A nanobody against a DUF4468 domain-containing protein

The target is a DUF4468 domain-containing protein from the bacterium Antarcticibacterium, and the sequence used here may be just one domain of it. The site lies mostly on beta strands, where valines and an isoleucine sit among charged and polar side chains.

The target sequence is: MKITLLFLLVLTTTSGISQEVYTSHATQHFPSAEVISMDRVITVDDQKITIKSVTNENKVKIQTLQITGKVTNYDNGYSFVEYRCTTRNSRSPSTVIIKKDRPSFITLLQPSLTDHNTLEELKILLDR

The binder is a nanobody, and it starts as: EVQLVESGGGLVQAGGSLRLSCVASGITVSISDLAWYRQPPGNERDWVATIFLSAKNYADSVKGRFTVSRDNAKNTLYLQMNSLEPEDTATYYCWDEDNKIWGQGTLVTVSS

Predicted starting complex, target first:
């Protein structure tokens, strides 16, 4: 008996940009595991990931990561997407990892500002 | 598909107050980076106020008199304008920084 599973992929094409939007109020830094309060909006479209944050000084800080690659990985029954990114004016690679279904956090791996041979790991804790 | 529709402009005496509204569609106001601008007659568009999450910022000329706020349930951005001066006479515009979209504007005239 053949079971044909038909997934109806509803593609909504718009003249504009299709995007996913996440909000956050806290970020966990590694290896310390320290949680720091910071309000953020993260947008993901086909070309870039934008992280807008409110700083302690009541200013908006914008980090824009250009997507250069996208890999879907599977681990222990979970699907997640690994976005390979660079900054607009830098070739420093960054990686953003998002679980495909109902993520509770976004992982950001980026070069340390003080030592480009080491990685900074942030888990941006998502609001729901 | 993003639309911003301003309202609440009109004629007001110096020292009076007005509240402008900007009703948004195609975006969620609570998480959007939104601003008010104004264009005095015969002049360029000037920044007035910005709101993003908890951050609110104002042009020096309006600090203490104007307050930006939002009602998330109505998906609406507000500009409360108090102690109005003739120099506040302008067309006021709502701006979406993320999508680079303007509203149509609402005219405020402050008479002396």
């Amino acid at each position: 008996m053949k079971i044909t599973l038909l997934f109806l992929l509803v593609l909504t094409t718009t003249s504009g940009i299709s995007q996913e939007v996440y909000t956050s109020h806290a970020t966990q830094h590694f290896p310390s595991a320290e949680v720091i309060s910071m309000d953020r909006v993260i947008t993901v479209d086909d070309q870039k990931i934008t992280i807008k944050s409110v700083t302690n000084e009541n200013k908006v800080k914008i980090q824009t990561l250009q997507i250069t690659g996208k890999v879907t990985n599977y681990d222990n029954g979970y699907s997640f997407v690994e976005y390979r990114c660079t900054t607009r004016n830098s070739r420093s690679p960054s990686t953003v990892i998002i679980k495909k279904d109902r993520p509770s956090f976004i992982t950001l791996l980026q070069p340390s500002l003080t030592d480009h041979n080491t990685l900074e790991e942030l888990k941006i804790l998502l609001d729901r | 598909e993003v639309q911003l529709v301003e309202s609440g402009g009109g004629l007001v005496q110096a020292g009076g107050s007005l509240r402008l509204s900007c009703v948004a569609s195609g975006i969620t106001v609570s998480i959007s980076d939104l601003a008010w601008y104004r264009q005095p007659p015969g002049n360029e568009r000037d920044w007035v106020a910005t709101i993003f999450l908890s951050a609110k910022n104002y042009a020096d000329s309006v600090k203490g008199r104007f307050t930006v706020s939002r009602d998330n349930a109505k998906n609406t951005l507000y500009l409360q304008m108090n102690s109005l001066e003739p120099e506040d006479t302008a067309t006021y515009y709502c701006w979406d920084e993320d999508n680079k979209i303007w509203g149509q504007g609402t005219l405020v005239t402050v008479s002396s």

Residues are numbered sequentially along each chain, without an antibody numbering scheme. All structures and binding effects here are model predictions, and experiments might show something different. Each trial modifies the best design so far, which we call the incumbent.

Trial 1 makes the replacement A55M in the binder's CDR2, where alanine rests against target V54 and N58. Computed binding goes up, and the variant becomes the incumbent. Methionine keeps those neighbours and also reaches target K59 and V60, so its long, flexible side chain may be covering more surface. Hydrogen bonds change too: binder S54 gains one to target D39, and binder N57 takes over from binder K56 in bonding to target N58.

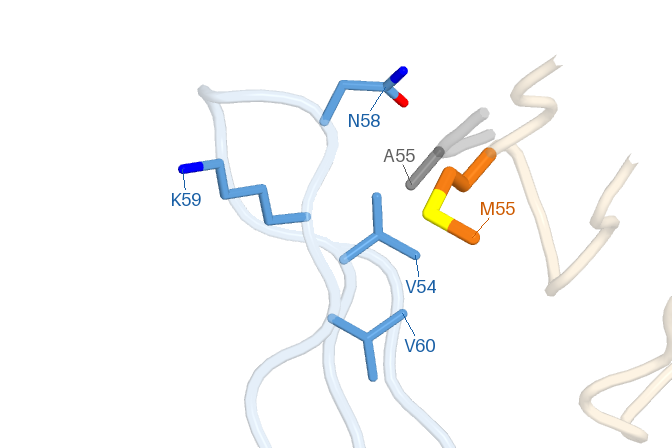
A55M is shown beside target V54, N58, K59 and V60, with the old side chain gray, the new one orange and target residues blue. Throughout, dashed lines are the polar contacts of just the one model drawn; the text follows the consensus of the predictions, so the two can differ.

Trial 2 tries F52R, also in CDR2. The phenylalanine lies against target V41, K52, V54 and V60. The replacement is predicted to be strongly deleterious, and no reliable bound arrangement emerges. A likely reason is that arginine trades a flat, nonpolar ring for a positive charge among valines and beside a lysine.

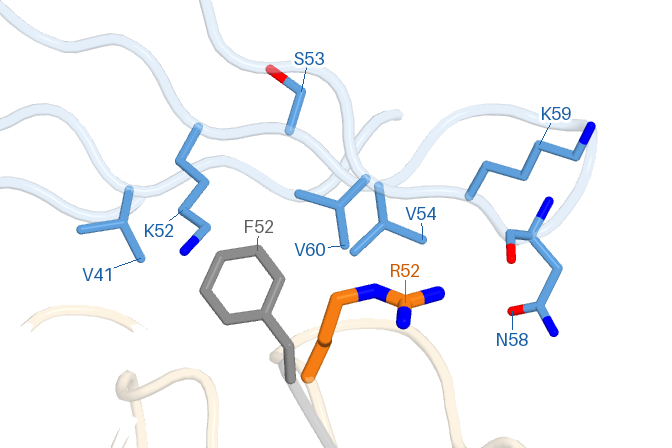
F52R is shown with target V41, K52, V54, V60 and their neighbours.

Trial 3 combines I31E in CDR1 with L53F in CDR2. In the incumbent, the isoleucine touches target V21 and V41, while the leucine meets target D39, R40, V41 and V54. The pair underperforms badly in silico, with no convincing placement on the target. A charge near valines could be costly, as could a bulky ring in place of leucine, but this trial cannot separate the two.

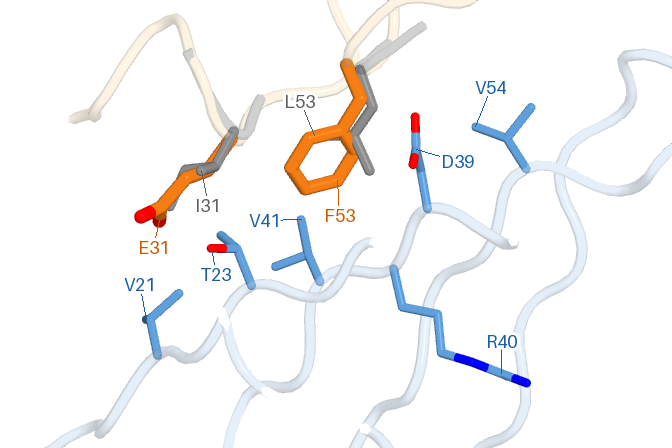
I31E and L53F are shown with target V21, T23, D39, R40, V41 and V54.

Trial 4 turns to D33L in CDR1, where the aspartate forms a salt bridge with target K52. This replacement is predicted to be beneficial and is carried forward alongside M55. The salt bridge is gone, and leucine leans on target V60 instead. Charged groups pay a price for leaving water, so nonpolar contact with the valine may be worth more than an ion pair at this spot.

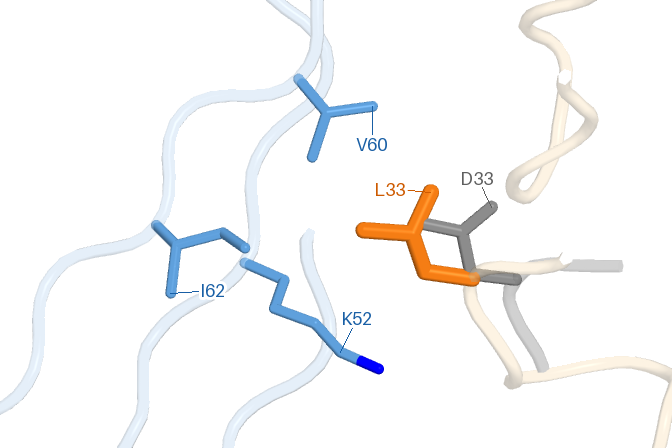
D33L is shown with target K52, V60 and I62.

Trial 5 pairs L33I with M55A, which restores the original alanine. Binder L33 touches target V60, and binder M55 now lies against target V54, N58 and V60. The variant outperforms the incumbent in silico and takes its place. Isoleucine contacts target K52 and I62 as well as V60, while alanine retains only V54 and N58. Binder L53 loses touch with target R40, and binder S54 loses its hydrogen bond to target D39. The broader packing at position 33 plausibly outweighs these losses, although the two replacements are not tested separately here.

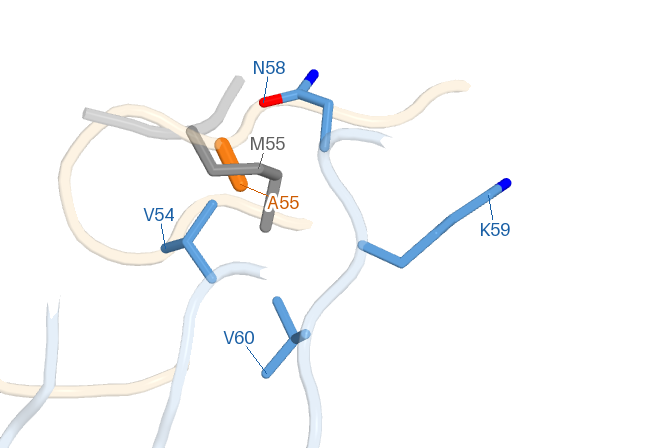
M55A is shown with target V54, N58, K59 and V60.

Trial 6 makes the replacement F52I. The binder's ring at this point spans target V41, K52, S53, V54 and V60. Computed binding falls sharply, and the variant finds no dependable position on the target. Isoleucine is hydrophobic too, so taken with the arginine result, this suggests that the ring's size and flat shape matter.

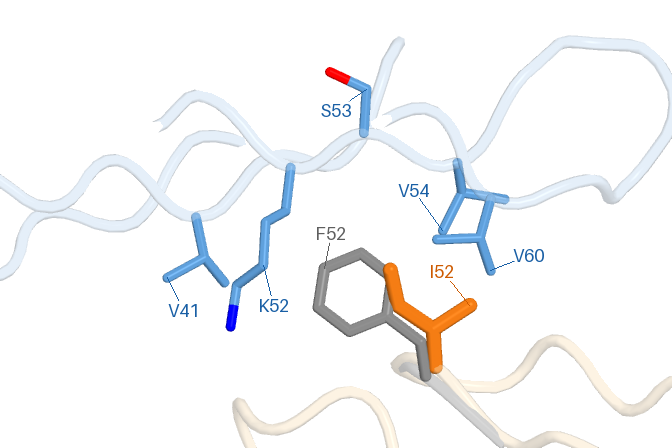
F52I is shown with target V41, K52, S53, V54 and V60.

Trial 7 tests L53F alone, on a leucine that contacts target D39, V41 and V54. The predicted effect is severely deleterious. Phenylalanine still meets D39 and V41 but no longer V54, probably because a rigid ring cannot settle where the branched leucine does. This replacement could therefore account for the outcome of trial 3, which leaves the effect of I31E unknown.

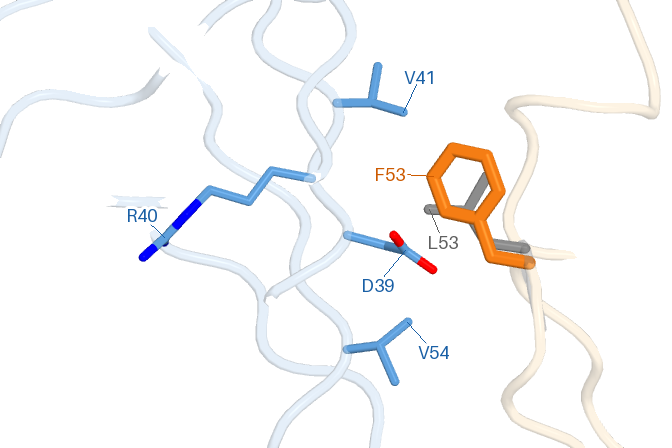
L53F is shown with target D39, R40, V41 and V54.

Trial 8 brings together I33Q and A55L. The isoleucine sits against target K52, V60 and I62, and the alanine against target V54 and N58. Computed binding goes down. Glutamine hydrogen-bonds to K52 and keeps V60 but loses I62, while leucine adds target K59. Binder L53 and S54 regain their contacts with target R40 and D39, but the backbone hydrogen bond from binder I31 to target K52 disappears, and binder F52 and D98 lose some packing. A polar residue at 33 may be a poor trade, though either replacement could be responsible.

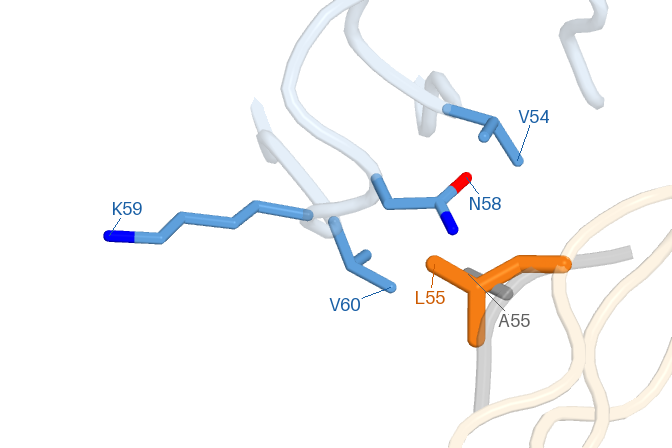
A55L is shown with target V54, N58, K59 and V60.

Trial 9 applies A55Y to that same alanine, next to target V54 and N58. In silico, the variant underperforms. Tyrosine extends to target V60, but binder N57 loses its hydrogen bond to the backbone of target N58. Methionine reached V60 with a predicted gain in an earlier background, so the difficulty may be the ring's rigidity more than its size.

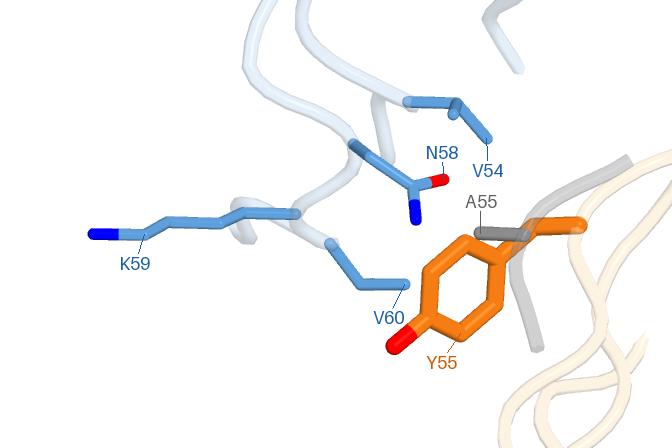
A55Y is shown with target V54, N58, K59 and V60.

Trial 10 couples L53G with A55L. Binder L53 contacts target D39, V41 and V54, and binder A55 contacts target V54 and N58. There is a large drop in computed binding. The nanobody shifts on the target, with glycine making no stable contact and the new leucine lying against D39 and V54. Binder I33 picks up target V54, and binder W47 and T50 reach target N58, but binder F52 leaves target V60 and the hydrogen bond from binder N57 breaks. Removing the side chain at 53 may release an anchor, though A55L could contribute.

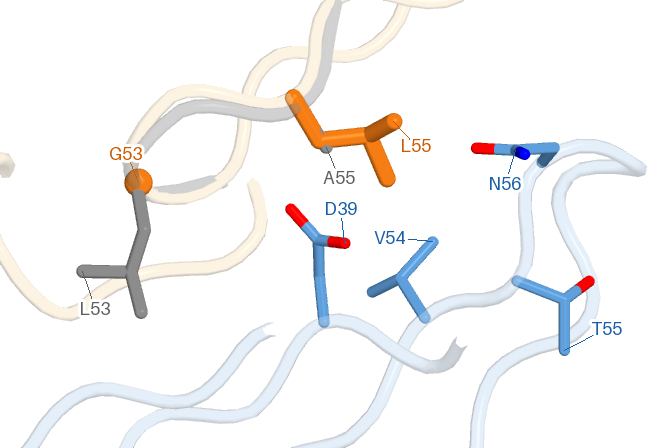
L53G and A55L are shown with target D39, V54, T55 and N56.

Trial 11 is S32D, at a CDR1 serine that only grazes target K52. It is predicted to be highly deleterious. Aspartate also just brushes the lysine and forms no salt bridge, so the contacts do not explain the loss.

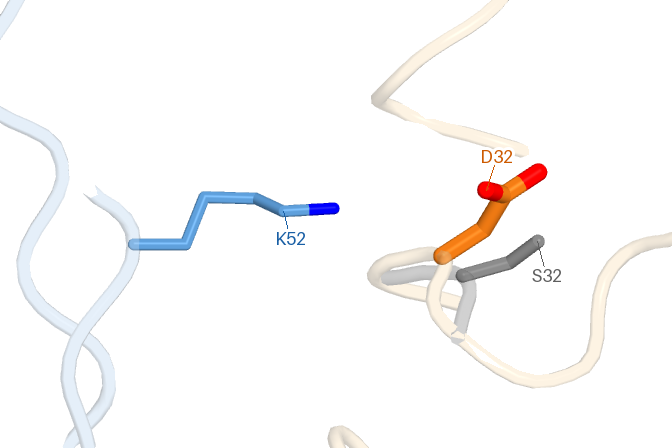
S32D is shown with target K52.

Trial 12 puts S32A at the same serine, on the fringe of target K52. The replacement is predicted to be about neutral, and the incumbent keeps its serine. Alanine makes the same marginal contact. The hydroxyl seems dispensable, and the position may simply suit a small, uncharged residue.

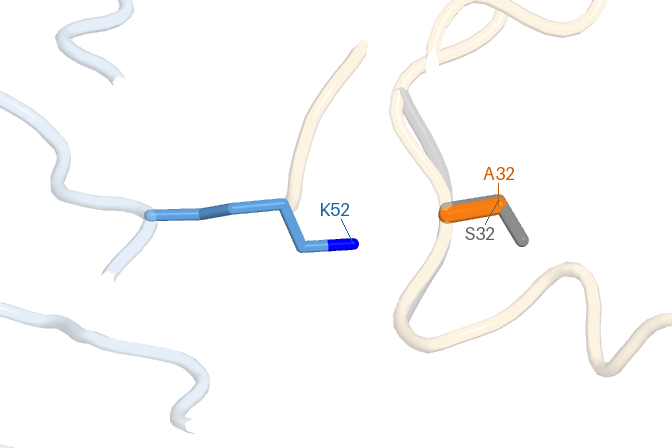
S32A is shown with target K52.

Trial 13 tries L53A, shortening the side chain that lies on target D39, V41 and V54. Computed binding drops steeply, and no credible complex is obtained. Alanine is presumably too short to bridge the valines. With phenylalanine and the glycine-containing variant also faring poorly, the position appears to need something close to leucine in size and shape.

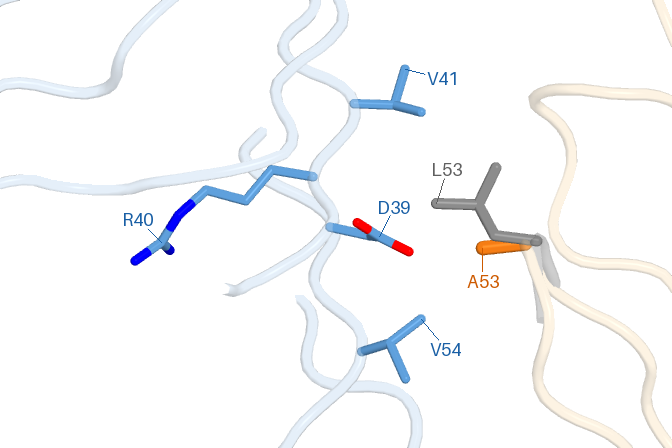
L53A is shown with target D39, R40, V41 and V54.

Trial 14 moves to CDR3 with D98W. The aspartate lies against target K52 and forms a salt bridge with it. This variant underperforms by a wide margin in silico, and its placement on the target is uncertain. Tryptophan removes the charge and adds considerable bulk, and either might be the cause.

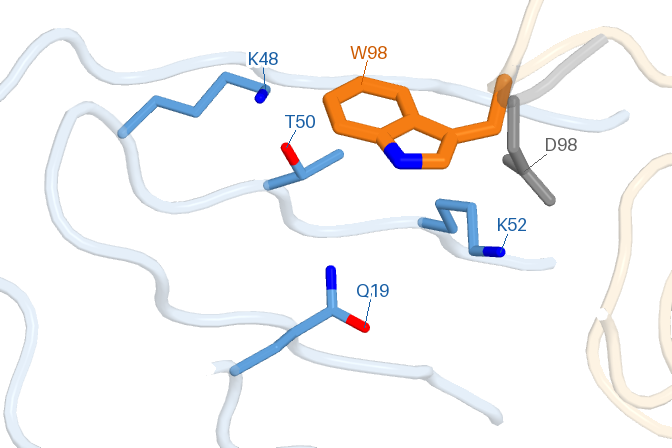
D98W is shown with target Q19, K48, T50 and K52.

Trial 15 makes the replacement D98S at the same salt-bridge partner of target K52. The prediction is strongly deleterious. Serine hydrogen-bonds to the lysine, but the ion pair is gone, as is the backbone hydrogen bond from binder I31 to that residue. Since both a small and a large neutral residue fare badly, the negative charge is probably what counts. Unlike the salt bridge from position 33, this one seems hard to spare.

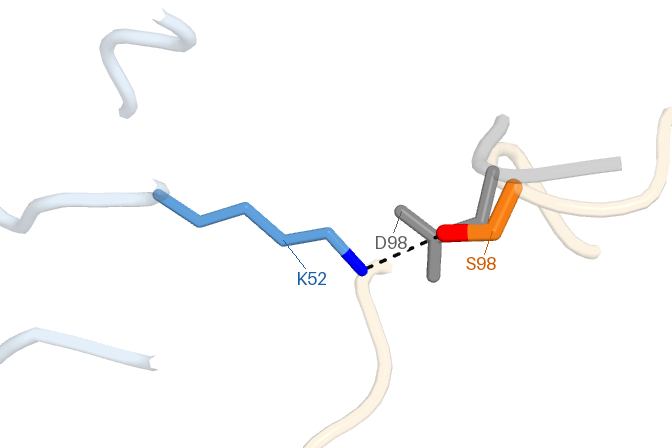
D98S is shown with target K52.

Trial 16 tests E97I, where the CDR3 glutamate makes only glancing contact with target I62. Computed binding goes down a long way. Isoleucine finds no lasting partner on the target, and binder D98 loses its packing against target K52. The glutamate may help position its neighbour, although its own contacts say little about so large an effect.

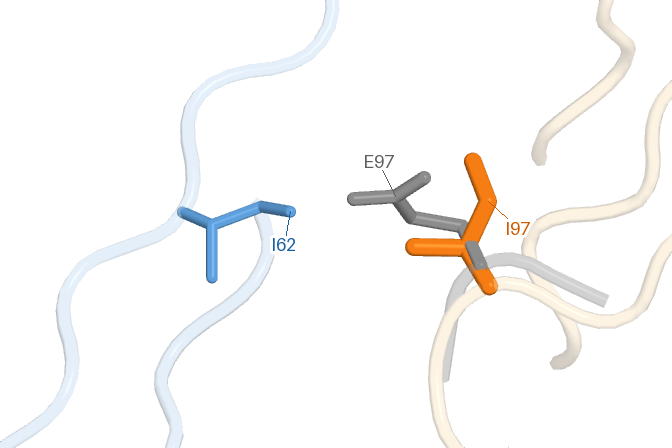
E97I is shown with target I62.

Trial 17 introduces I31T. The isoleucine touches target V41, and its backbone hydrogen-bonds to target K52. Computed binding is essentially unchanged, so the incumbent stays. Threonine preserves both interactions, likely because it is similarly branched and the hydrogen bond comes from the main chain.

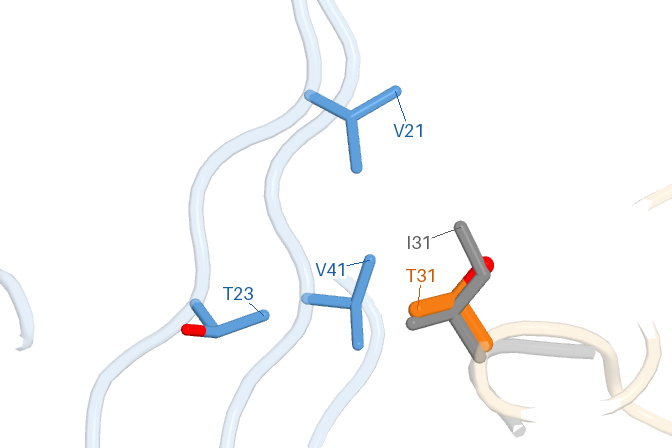
I31T is shown with target V21, T23 and V41.

Trial 18 combines S32R with S54G. Binder S32 skims target K52, and binder S54 is in light contact with target D39, V54 and N58. Together they are predicted to be very deleterious. Arginine only brushes target Q19 and K52, and glycine keeps just a faint contact with N58. A positive charge near the lysine or a looser CDR2 could be at fault, but these sparse contacts cannot tell us which.

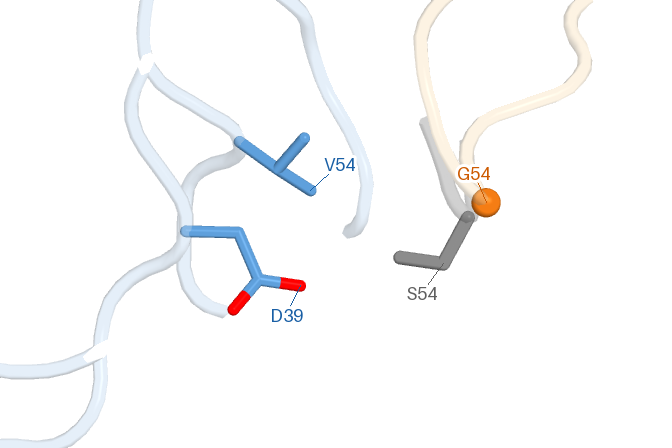
S54G is shown with target D39 and V54.

Trial 19 is S54Q, replacing the binder serine at the edge of target D39, V54 and N58. The variant underperforms in silico. Glutamine gains a hydrogen bond to D39, while binder A55 loses contact with target N58. The longer side chain may nudge the loop away, costing more than the new bond returns.

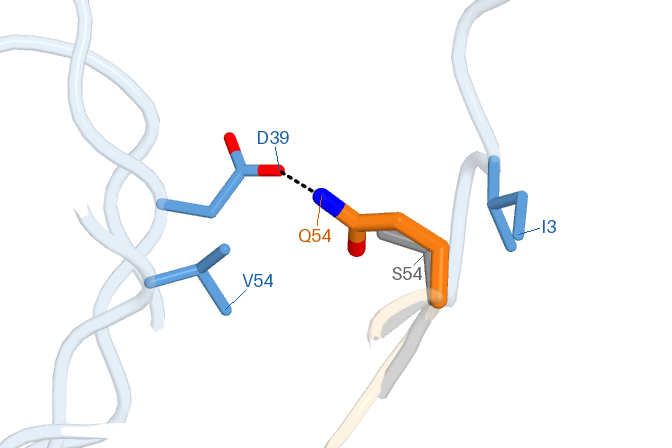
S54Q is shown with target I3, D39 and V54.

The best design overall is the one from trial 5, with the sequence: EVQLVESGGGLVQAGGSLRLSCVASGITVSISILAWYRQPPGNERDWVATIFLSAKNYADSVKGRFTVSRDNAKNTLYLQMNSLEPEDTATYYCWDEDNKIWGQGTLVTVSS

Because position 55 has returned to alanine, it differs from the start only by D33I. That single replacement gives much better computed binding, with an interface predicted at moderate confidence.

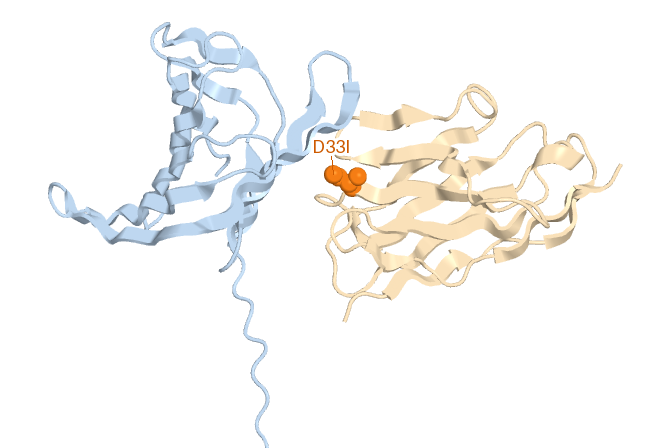
The final complex is shown with the target pale blue, the binder pale orange and the side chain that differs from the start as orange spheres.

What does this target want from a binder? The predictions favor nonpolar side chains of the right shape over target V41, V54, V60 and I62. On the binder, that means isoleucine at 33, phenylalanine at 52 and leucine at 53. They also favor meeting target K52 with an aspartate at binder position 98 and a backbone hydrogen bond from position 31, where isoleucine and threonine serve about equally.

Around that core, the predictions favor a small, uncharged binder residue at 32, serine at 54, glutamate at 97, and keeping the hydrogen bond from binder N57 to target N58. Alanine suits binder position 55, and methionine is predicted to help there in the starting background. They argue against aspartate at 32 or 33, giving up the ring at 52, shrinking or enlarging 53, tyrosine at 55, and losing the charge at 98. An added contact deserves caution whenever it displaces one the binder already has.